# Mutating a minibinder against an HTH HARE-type domain-containing protein

The target is an HTH HARE-type domain-containing protein.

Target sequence: MYSATITLLNAKENIMSHKGYTYLDLIEEVLREEKCEMTIPEIWEYALKMRLDKKLISVGKTPENTLNASIRRHIASASHVRFKQTSKKPAKYYLND

Starting binder sequence: DEDLEDKINKVGDKIFKKLQKLEEIKELVDLFFESIDGGANEKYAIQFAEIMKKEFAEKDPELKKLFDRLIELLKKRLEERKKQQ

Modelled complex:
């Protein structure tokens, strides 16, 4: 088991106590409201209807690329994943209870 | 003329691939990339990136360059937000 340094633990605590609204939070909010599996374009479309894009610190020229990168990286890395991929053609996602 | 968010995502993916080889820090890696997306805490995300660089890239020159690039991009994103306020 990897031991974190005191400095690293302090950085984790600072992030957790000051964490803002993320793209993953936006995805979760859309899926909880719509209650169905969705593609990344659908998630972004509904986020715009819900004005959730206004809660993000910045929105680049290609927000769907950022959504895709964020959710795929999260699913690949986390031991406690928030989402699951439910289909492949097209790729759809839903909450991971 | 690549978007700043796309540049951050590209360099982030390269860092992710190198860190993903370390099975025991998966939760830390997830928190780190969430912090980059968390915006409102940008100065803390930059601090976190500096510490991650020191902890994991000291003996890996390629990873060190990737972290340096990411930190540069995050600082640019922070400055752009300040101008929009």

All structures and binding outcomes here come from computation, and none has been measured.

## 1. Asn41→Gly/Tyr44→Ala

Mutating the starting binder with Asn41→Gly/Tyr44→Ala leaves predicted affinity about the same. Tyr44, on binder helix 3, lies against target Asn14, Ile15 and His18, whereas alanine only grazes the first two. Glycine in the preceding loop gives up a faint contact with target His18. The lost packing costs surprisingly little, but the starting design stays.

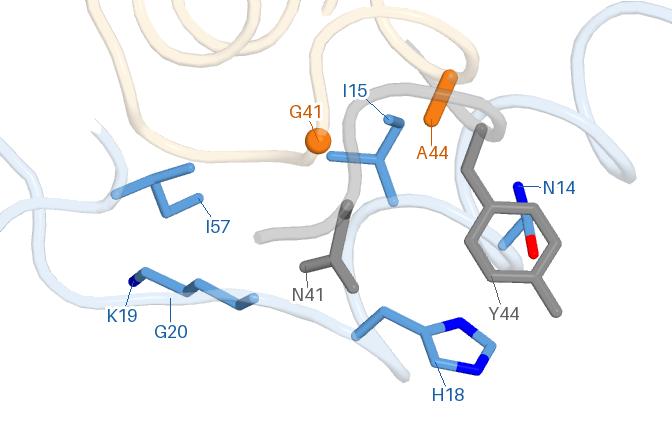
Asn41→Gly/Tyr44→Ala near target Asn14, Ile15 and His18, with old side chains gray, new ones orange and target residues blue. Throughout, dashed lines are the polar contacts of just the one model drawn; the description keeps to bonds found in a majority of the models.

## 2. Asp6→Ser/Gly38→Ala

Asp6→Ser/Gly38→Ala makes no clear difference to predicted binding and is set aside. On binder helix 1, serine loses the aspartate's hydrogen bond to target Thr62, while the new methyl at loop position 38 meets target Tyr23. The loss and gain may cancel, or both may be minor.

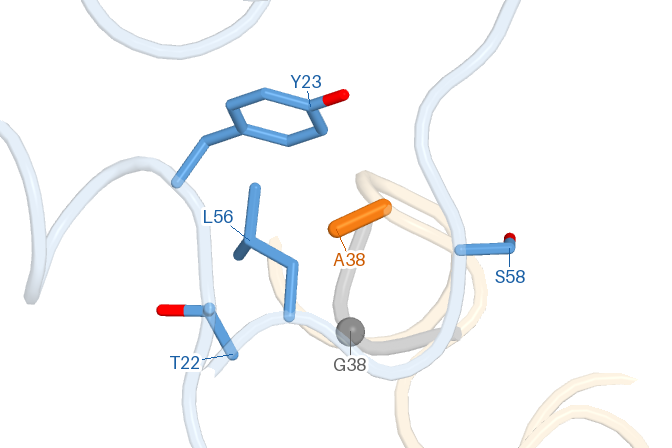
Gly38→Ala near target Tyr23 and Ser58, with the old binder overlaid on the new pose.

## 3. Gly38→Asn/Glu55→Ala

With Gly38→Asn/Glu55→Ala, predicted affinity holds level. Asn38 reaches target Tyr23 and hydrogen-bonds to the backbone of target Ser58. On binder helix 3, Ala55 trades the glutamate's hydrogen bonds with target Tyr2 and Thr5 for nonpolar contact with target Leu8. Neither mutation is kept.

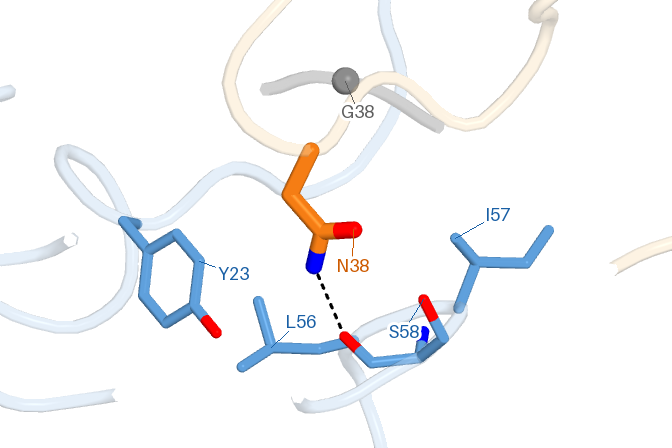
Gly38→Asn beside target Tyr23 and Ser58, with the old binder superposed on the new pose.

## 4. Asp30→Ser/Asn41→Ile

Asp30→Ser/Asn41→Ile is predicted neither to strengthen nor to weaken binding, and is dropped. Ser30, on binder helix 2, loses a hydrogen bond to target His74 and rests against target Ser77 and Ala78. Ile41 makes fuller contact with target His18 than asparagine does, without a net benefit in this pairing.

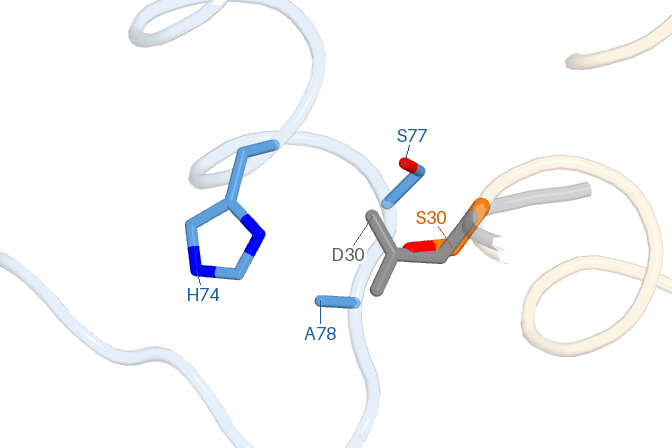
Asp30→Ser with target His74, Ser77 and Ala78.

## 5. Ile25→Thr/Asp30→Asn

The Ile25→Thr/Asp30→Asn design roughly matches the start in predicted affinity and does not replace it. The smaller, more polar threonine at loop position 25 lets go of target Tyr2. Asn30 stays against target Ala78 but hydrogen-bonds to Ser77 instead of His74. Together with design 4, this suggests that the starting binder can spare the charge at position 30.

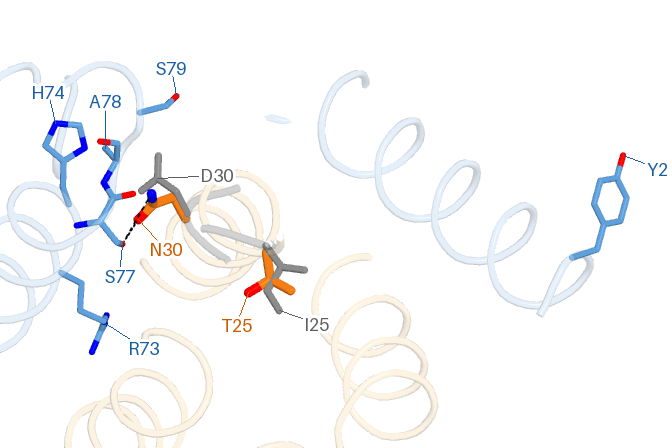
Ile25→Thr/Asp30→Asn with target Tyr2, His74, Ser77 and Ala78.

## 6. Gly38→Gln/Asn41→Asp

After Gly38→Gln/Asn41→Asp, predicted affinity is essentially unchanged, so the start remains the best design so far. Gln38 contacts target Tyr23 and the Ser58 backbone much as asparagine does, and Asp41 only brushes target His18. Each side chain tried at position 38 adds contact, yet none of those designs comes out ahead.

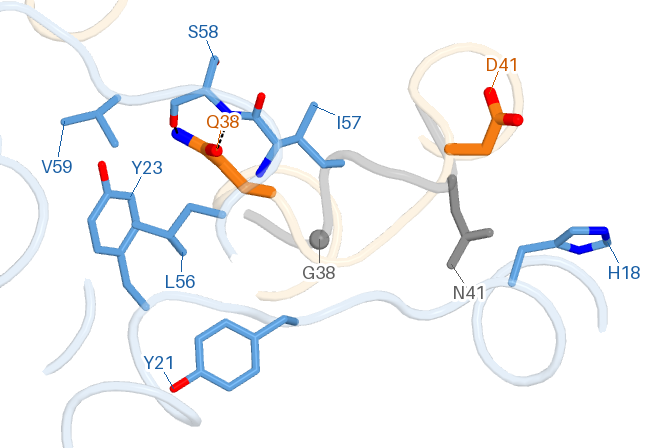
Gly38→Gln/Asn41→Asp near target His18, Tyr23 and Ser58.

## 7. Glu5→Asp/Val29→Leu

Glu5→Asp/Val29→Leu is predicted to strengthen binding, and both mutations are carried forward. Their own contacts do not explain why: either acid at position 5, on helix 1, only skims the target around Gly60 and Thr66, and position 29, on helix 2, makes no lasting target contact before or after.

Elsewhere, binder Asp3 settles against target Thr62, binder Glu27 forms a salt bridge with target Lys12, and binder Ile51 reaches target Ala11, while some packing on target Tyr2 and Leu8 disappears. The pair may act indirectly, by adjusting how the helices sit.

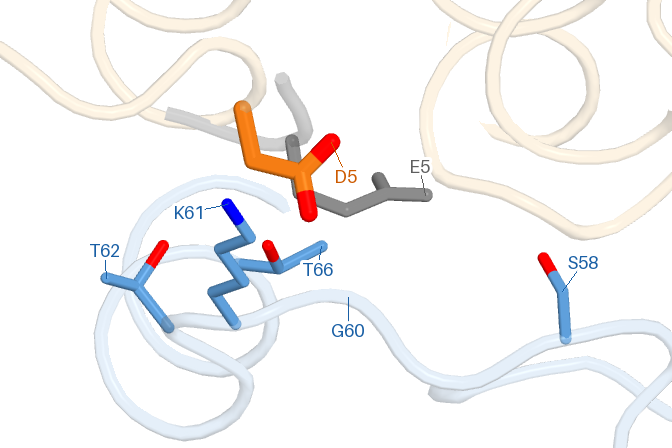
Glu5→Asp near target Gly60, Lys61, Thr62 and Thr66.

## 8. Phe16→His/Ile51→Val

On adding Phe16→His/Ile51→Val, predicted affinity increases, making this the best design so far. Phe16, on helix 1, lies across target Arg73, Ala76 and Ser77. Histidine keeps a flat ring against that arginine and adds a hydrogen bond to the serine, which plausibly suits this polar patch. On helix 3, the smaller Val51 retains target Thr7 and Ala11 and also meets Leu8. Either mutation could account for the gain.

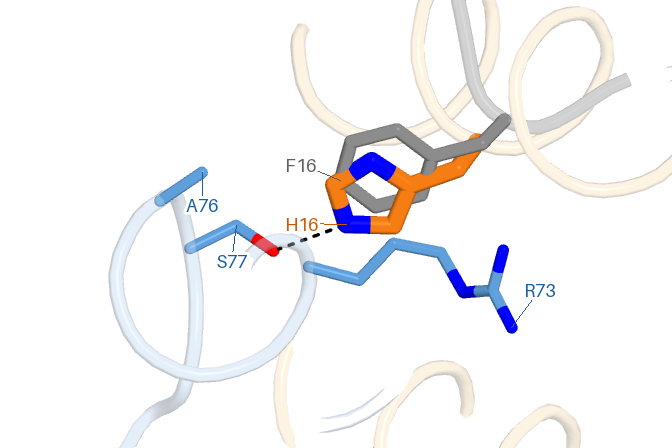
Phe16→His against target Arg73, Ala76 and Ser77.

## 9. Asn9→Glu/Asp30→Ala

With Asn9→Glu/Asp30→Ala, predicted affinity decreases sharply, and design 8 stands. The contacts offer little explanation. Glu9, on helix 1, still touches target Ala69 and gains a hydrogen bond from its backbone to target Arg73. Ala30 still touches target Ala78, though binder Lys26 leaves target Ser79. The new charge at position 9 may be poorly accommodated, or position 30 may need the polar group that serine and asparagine preserve.

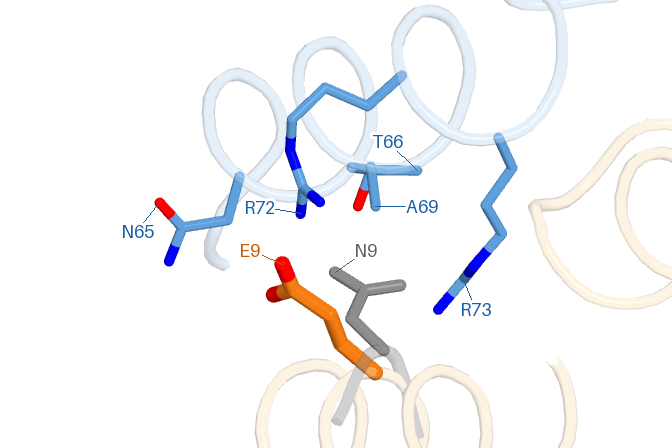
Asn9→Glu among target Thr66, Ala69 and Arg73.

## 10. Leu28→Arg/Glu34→Trp

Leu28→Arg/Glu34→Trp, both on helix 2, is predicted to weaken binding greatly and is discarded. Tryptophan lies against target Ile15, Lys19 and Thr22 but cannot replace the glutamate's salt bridge to that lysine. Arg28 keeps the contact with target Leu8 while bringing a charge up to a nonpolar side chain. Either mismatch could be costly.

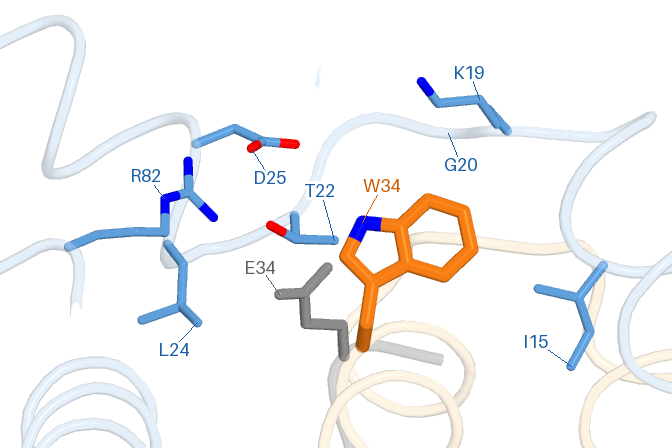
Glu34→Trp with target Ile15, Lys19, Thr22 and Leu24.

## 11. Glu27→Arg/Met52→Lys

Glu27→Arg/Met52→Lys brings a large decrease in predicted affinity and is not kept. Before and after, position 27 on helix 2 only grazes target Ser79, as position 52 on helix 3 does target Leu8. Farther away, binder Asp3 loses target Thr62 and binder Ile25 loses target Tyr2, although other contacts form. Perhaps the added positive charge is unfavorable near target Lys12, or lysine disturbs the binder's own packing.

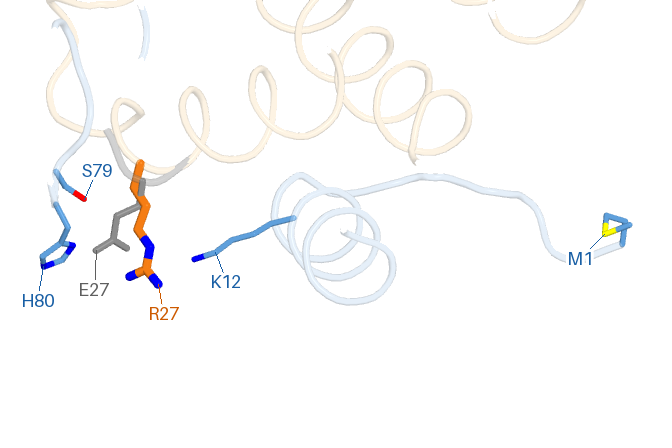
Glu27→Arg near target Lys12, Ser79 and His80.

## 12. Asp13→Asn/Ala40→Lys

Asp13→Asn/Ala40→Lys is predicted to weaken binding substantially, leaving design 8 in place. On helix 1, Asn13 reduces the salt bridge with target Arg73 to a hydrogen bond. In the loop, where alanine makes only light contact, Lys40 presses against target Lys19 and Thr22, and the backbone hydrogen bond between binder Gly39 and target Gly20 is lost. The missing charge pair, repulsion between the lysines and a disturbed loop are all plausible causes.

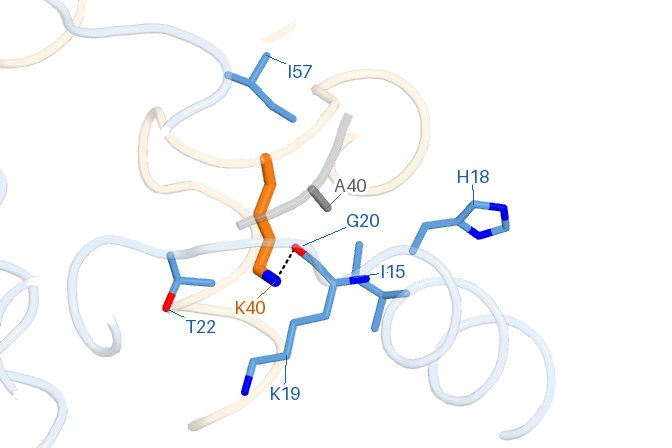
Ala40→Lys beside target Lys19, Gly20 and Thr22.

## 13. Asn41→Pro

Asn41→Pro alone increases predicted affinity and joins the best design so far. Proline rests against target His18, which asparagine scarcely reaches, and binder Phe48 gains contact with target Ala11. Isoleucine also meets that histidine in design 4, with no net gain, so proline's advantage may lie in restricting the loop's backbone. The comparison is imperfect, because that design differs at other positions too.

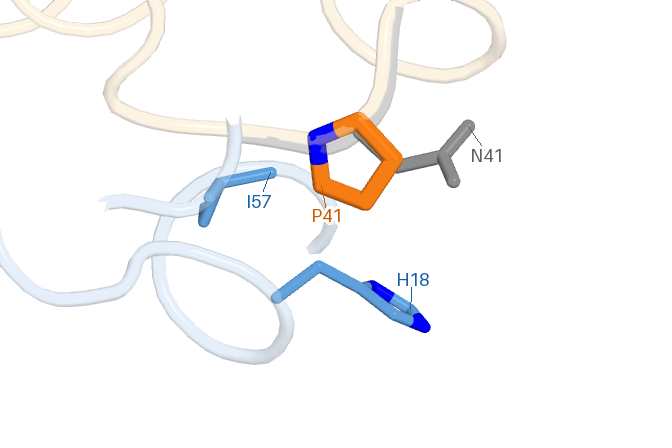
Asn41→Pro with target His18 and Ile57.

## 14. Glu27→Asp

Glu27→Asp has little effect on predicted affinity, so the glutamate stays. The shorter acid turns a glancing contact with target Ser79 into a hydrogen bond, but binder Asp30 loses its own bonds to that serine and its contact with target Ala78. One carboxylate appears to substitute for the other.

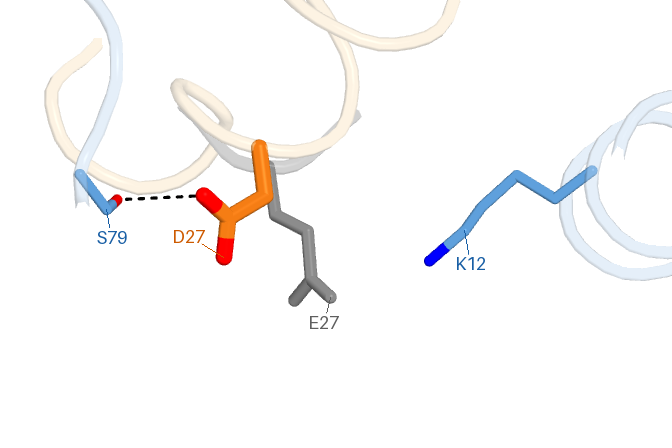
Glu27→Asp with target Lys12 and Ser79.

## 15. Gln20→His/Leu31→Phe

For Gln20→His/Leu31→Phe, predicted affinity decreases, and design 13 is retained. Leu31, on helix 2, fits among target Lys12, Ile15, Met16 and Lys19, whereas phenylalanine keeps only Lys12 and Met16. Position 20, on helix 1, remains marginal near target Ser77. A poor fit of the rigid phenyl ring seems the likelier cause, though the mutations are not tested separately.

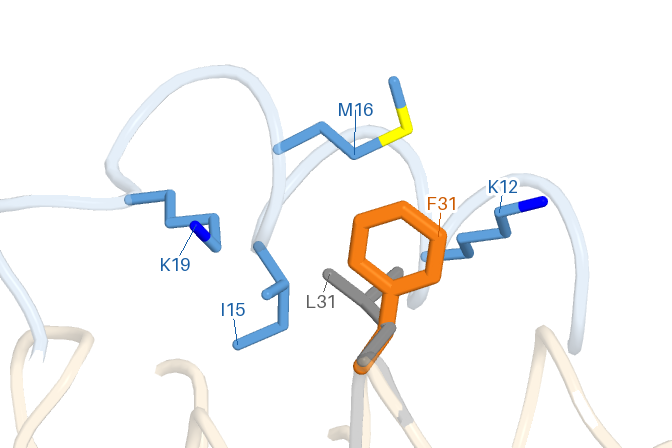
Leu31→Phe among target Lys12, Ile15, Met16 and Lys19.

## 16. Asp3→Ser/Ala40→Val

Asp3→Ser/Ala40→Val is predicted to strengthen binding, and both mutations are kept. Near the binder's N-terminus, Ser3 preserves the hydrogen bond to target Thr62 while shedding packing against target Lys61 and Thr62. Val40 keeps alanine's contact with target Ile15 and extends to Lys19, as binder Leu31 and Glu34 lose their packing on that lysine. A compact nonpolar group may suit this spot better than the lysine of design 12, but Ser3 may also contribute.

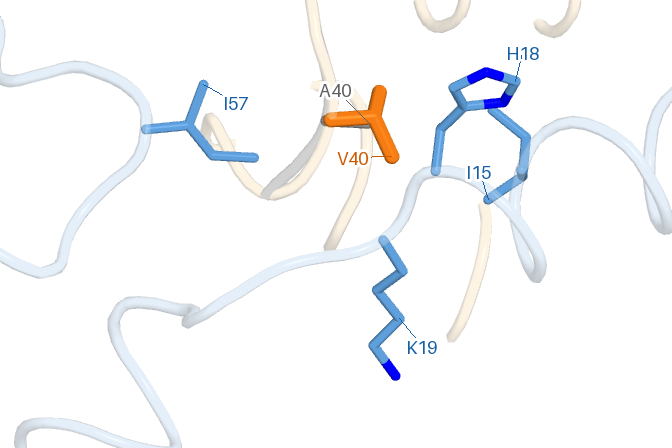
Ala40→Val near target Ile15, His18 and Lys19.

## The final design and what the target favors

Design 16 is the best overall, with predicted affinity far above that of the start. It carries Asp3→Ser/Glu5→Asp/Phe16→His/Val29→Leu/Ala40→Val/Asn41→Pro/Ile51→Val.

Final binder sequence: DESLDDKINKVGDKIHKKLQKLEEIKELLDLFFESIDGGVPEKYAIQFAEVMKKEFAEKDPELKKLFDRLIELLKKRLEERKKQQ

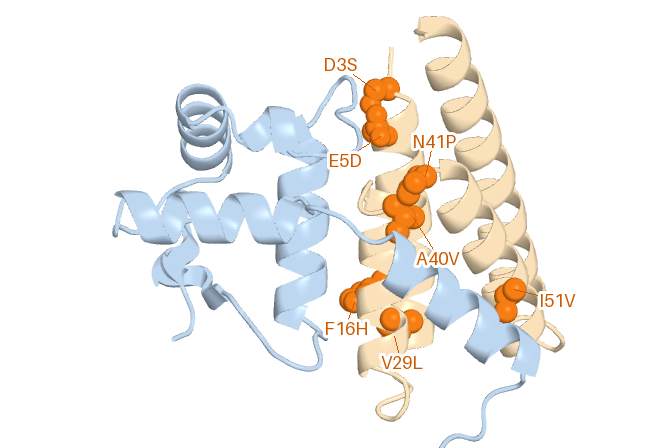
The final complex, with the target pale blue, the binder pale orange and the side chains that differ from the start as orange spheres.

The predictions favor nonpolar side chains along the target helix running through Leu8, Ala11, Ile15 and Met16, supplied by binder Leu28, Leu31, Val40, Phe48 and Val51. Proline is preferred at binder position 41, beside target His18, and is the only gain traced to a single mutation. Binder Asp5 and Leu29 are favored as a pair despite making little direct contact.

Around this patch, the favored designs place acids opposite the target's basic residues: binder Asp13 and Asp37 at target Arg73, and binder Glu34 at target Lys19. Polar side chains meet the target's hydroxyls, with binder Ser3 at target Thr62, binder His16 at target Ser77 and binder Asp30 at target Ser79. Extra contact from binder position 38 brings no evident benefit, and binder Tyr44 appears dispensable in the starting design.

The predictions argue against removing the acids at binder positions 13 and 34, adding positive charge at 27, 28, 40 or 52, putting a bulky ring at 31, or combining Glu9 with Ala30. Each warning rests on a paired mutation, so the responsible position remains uncertain.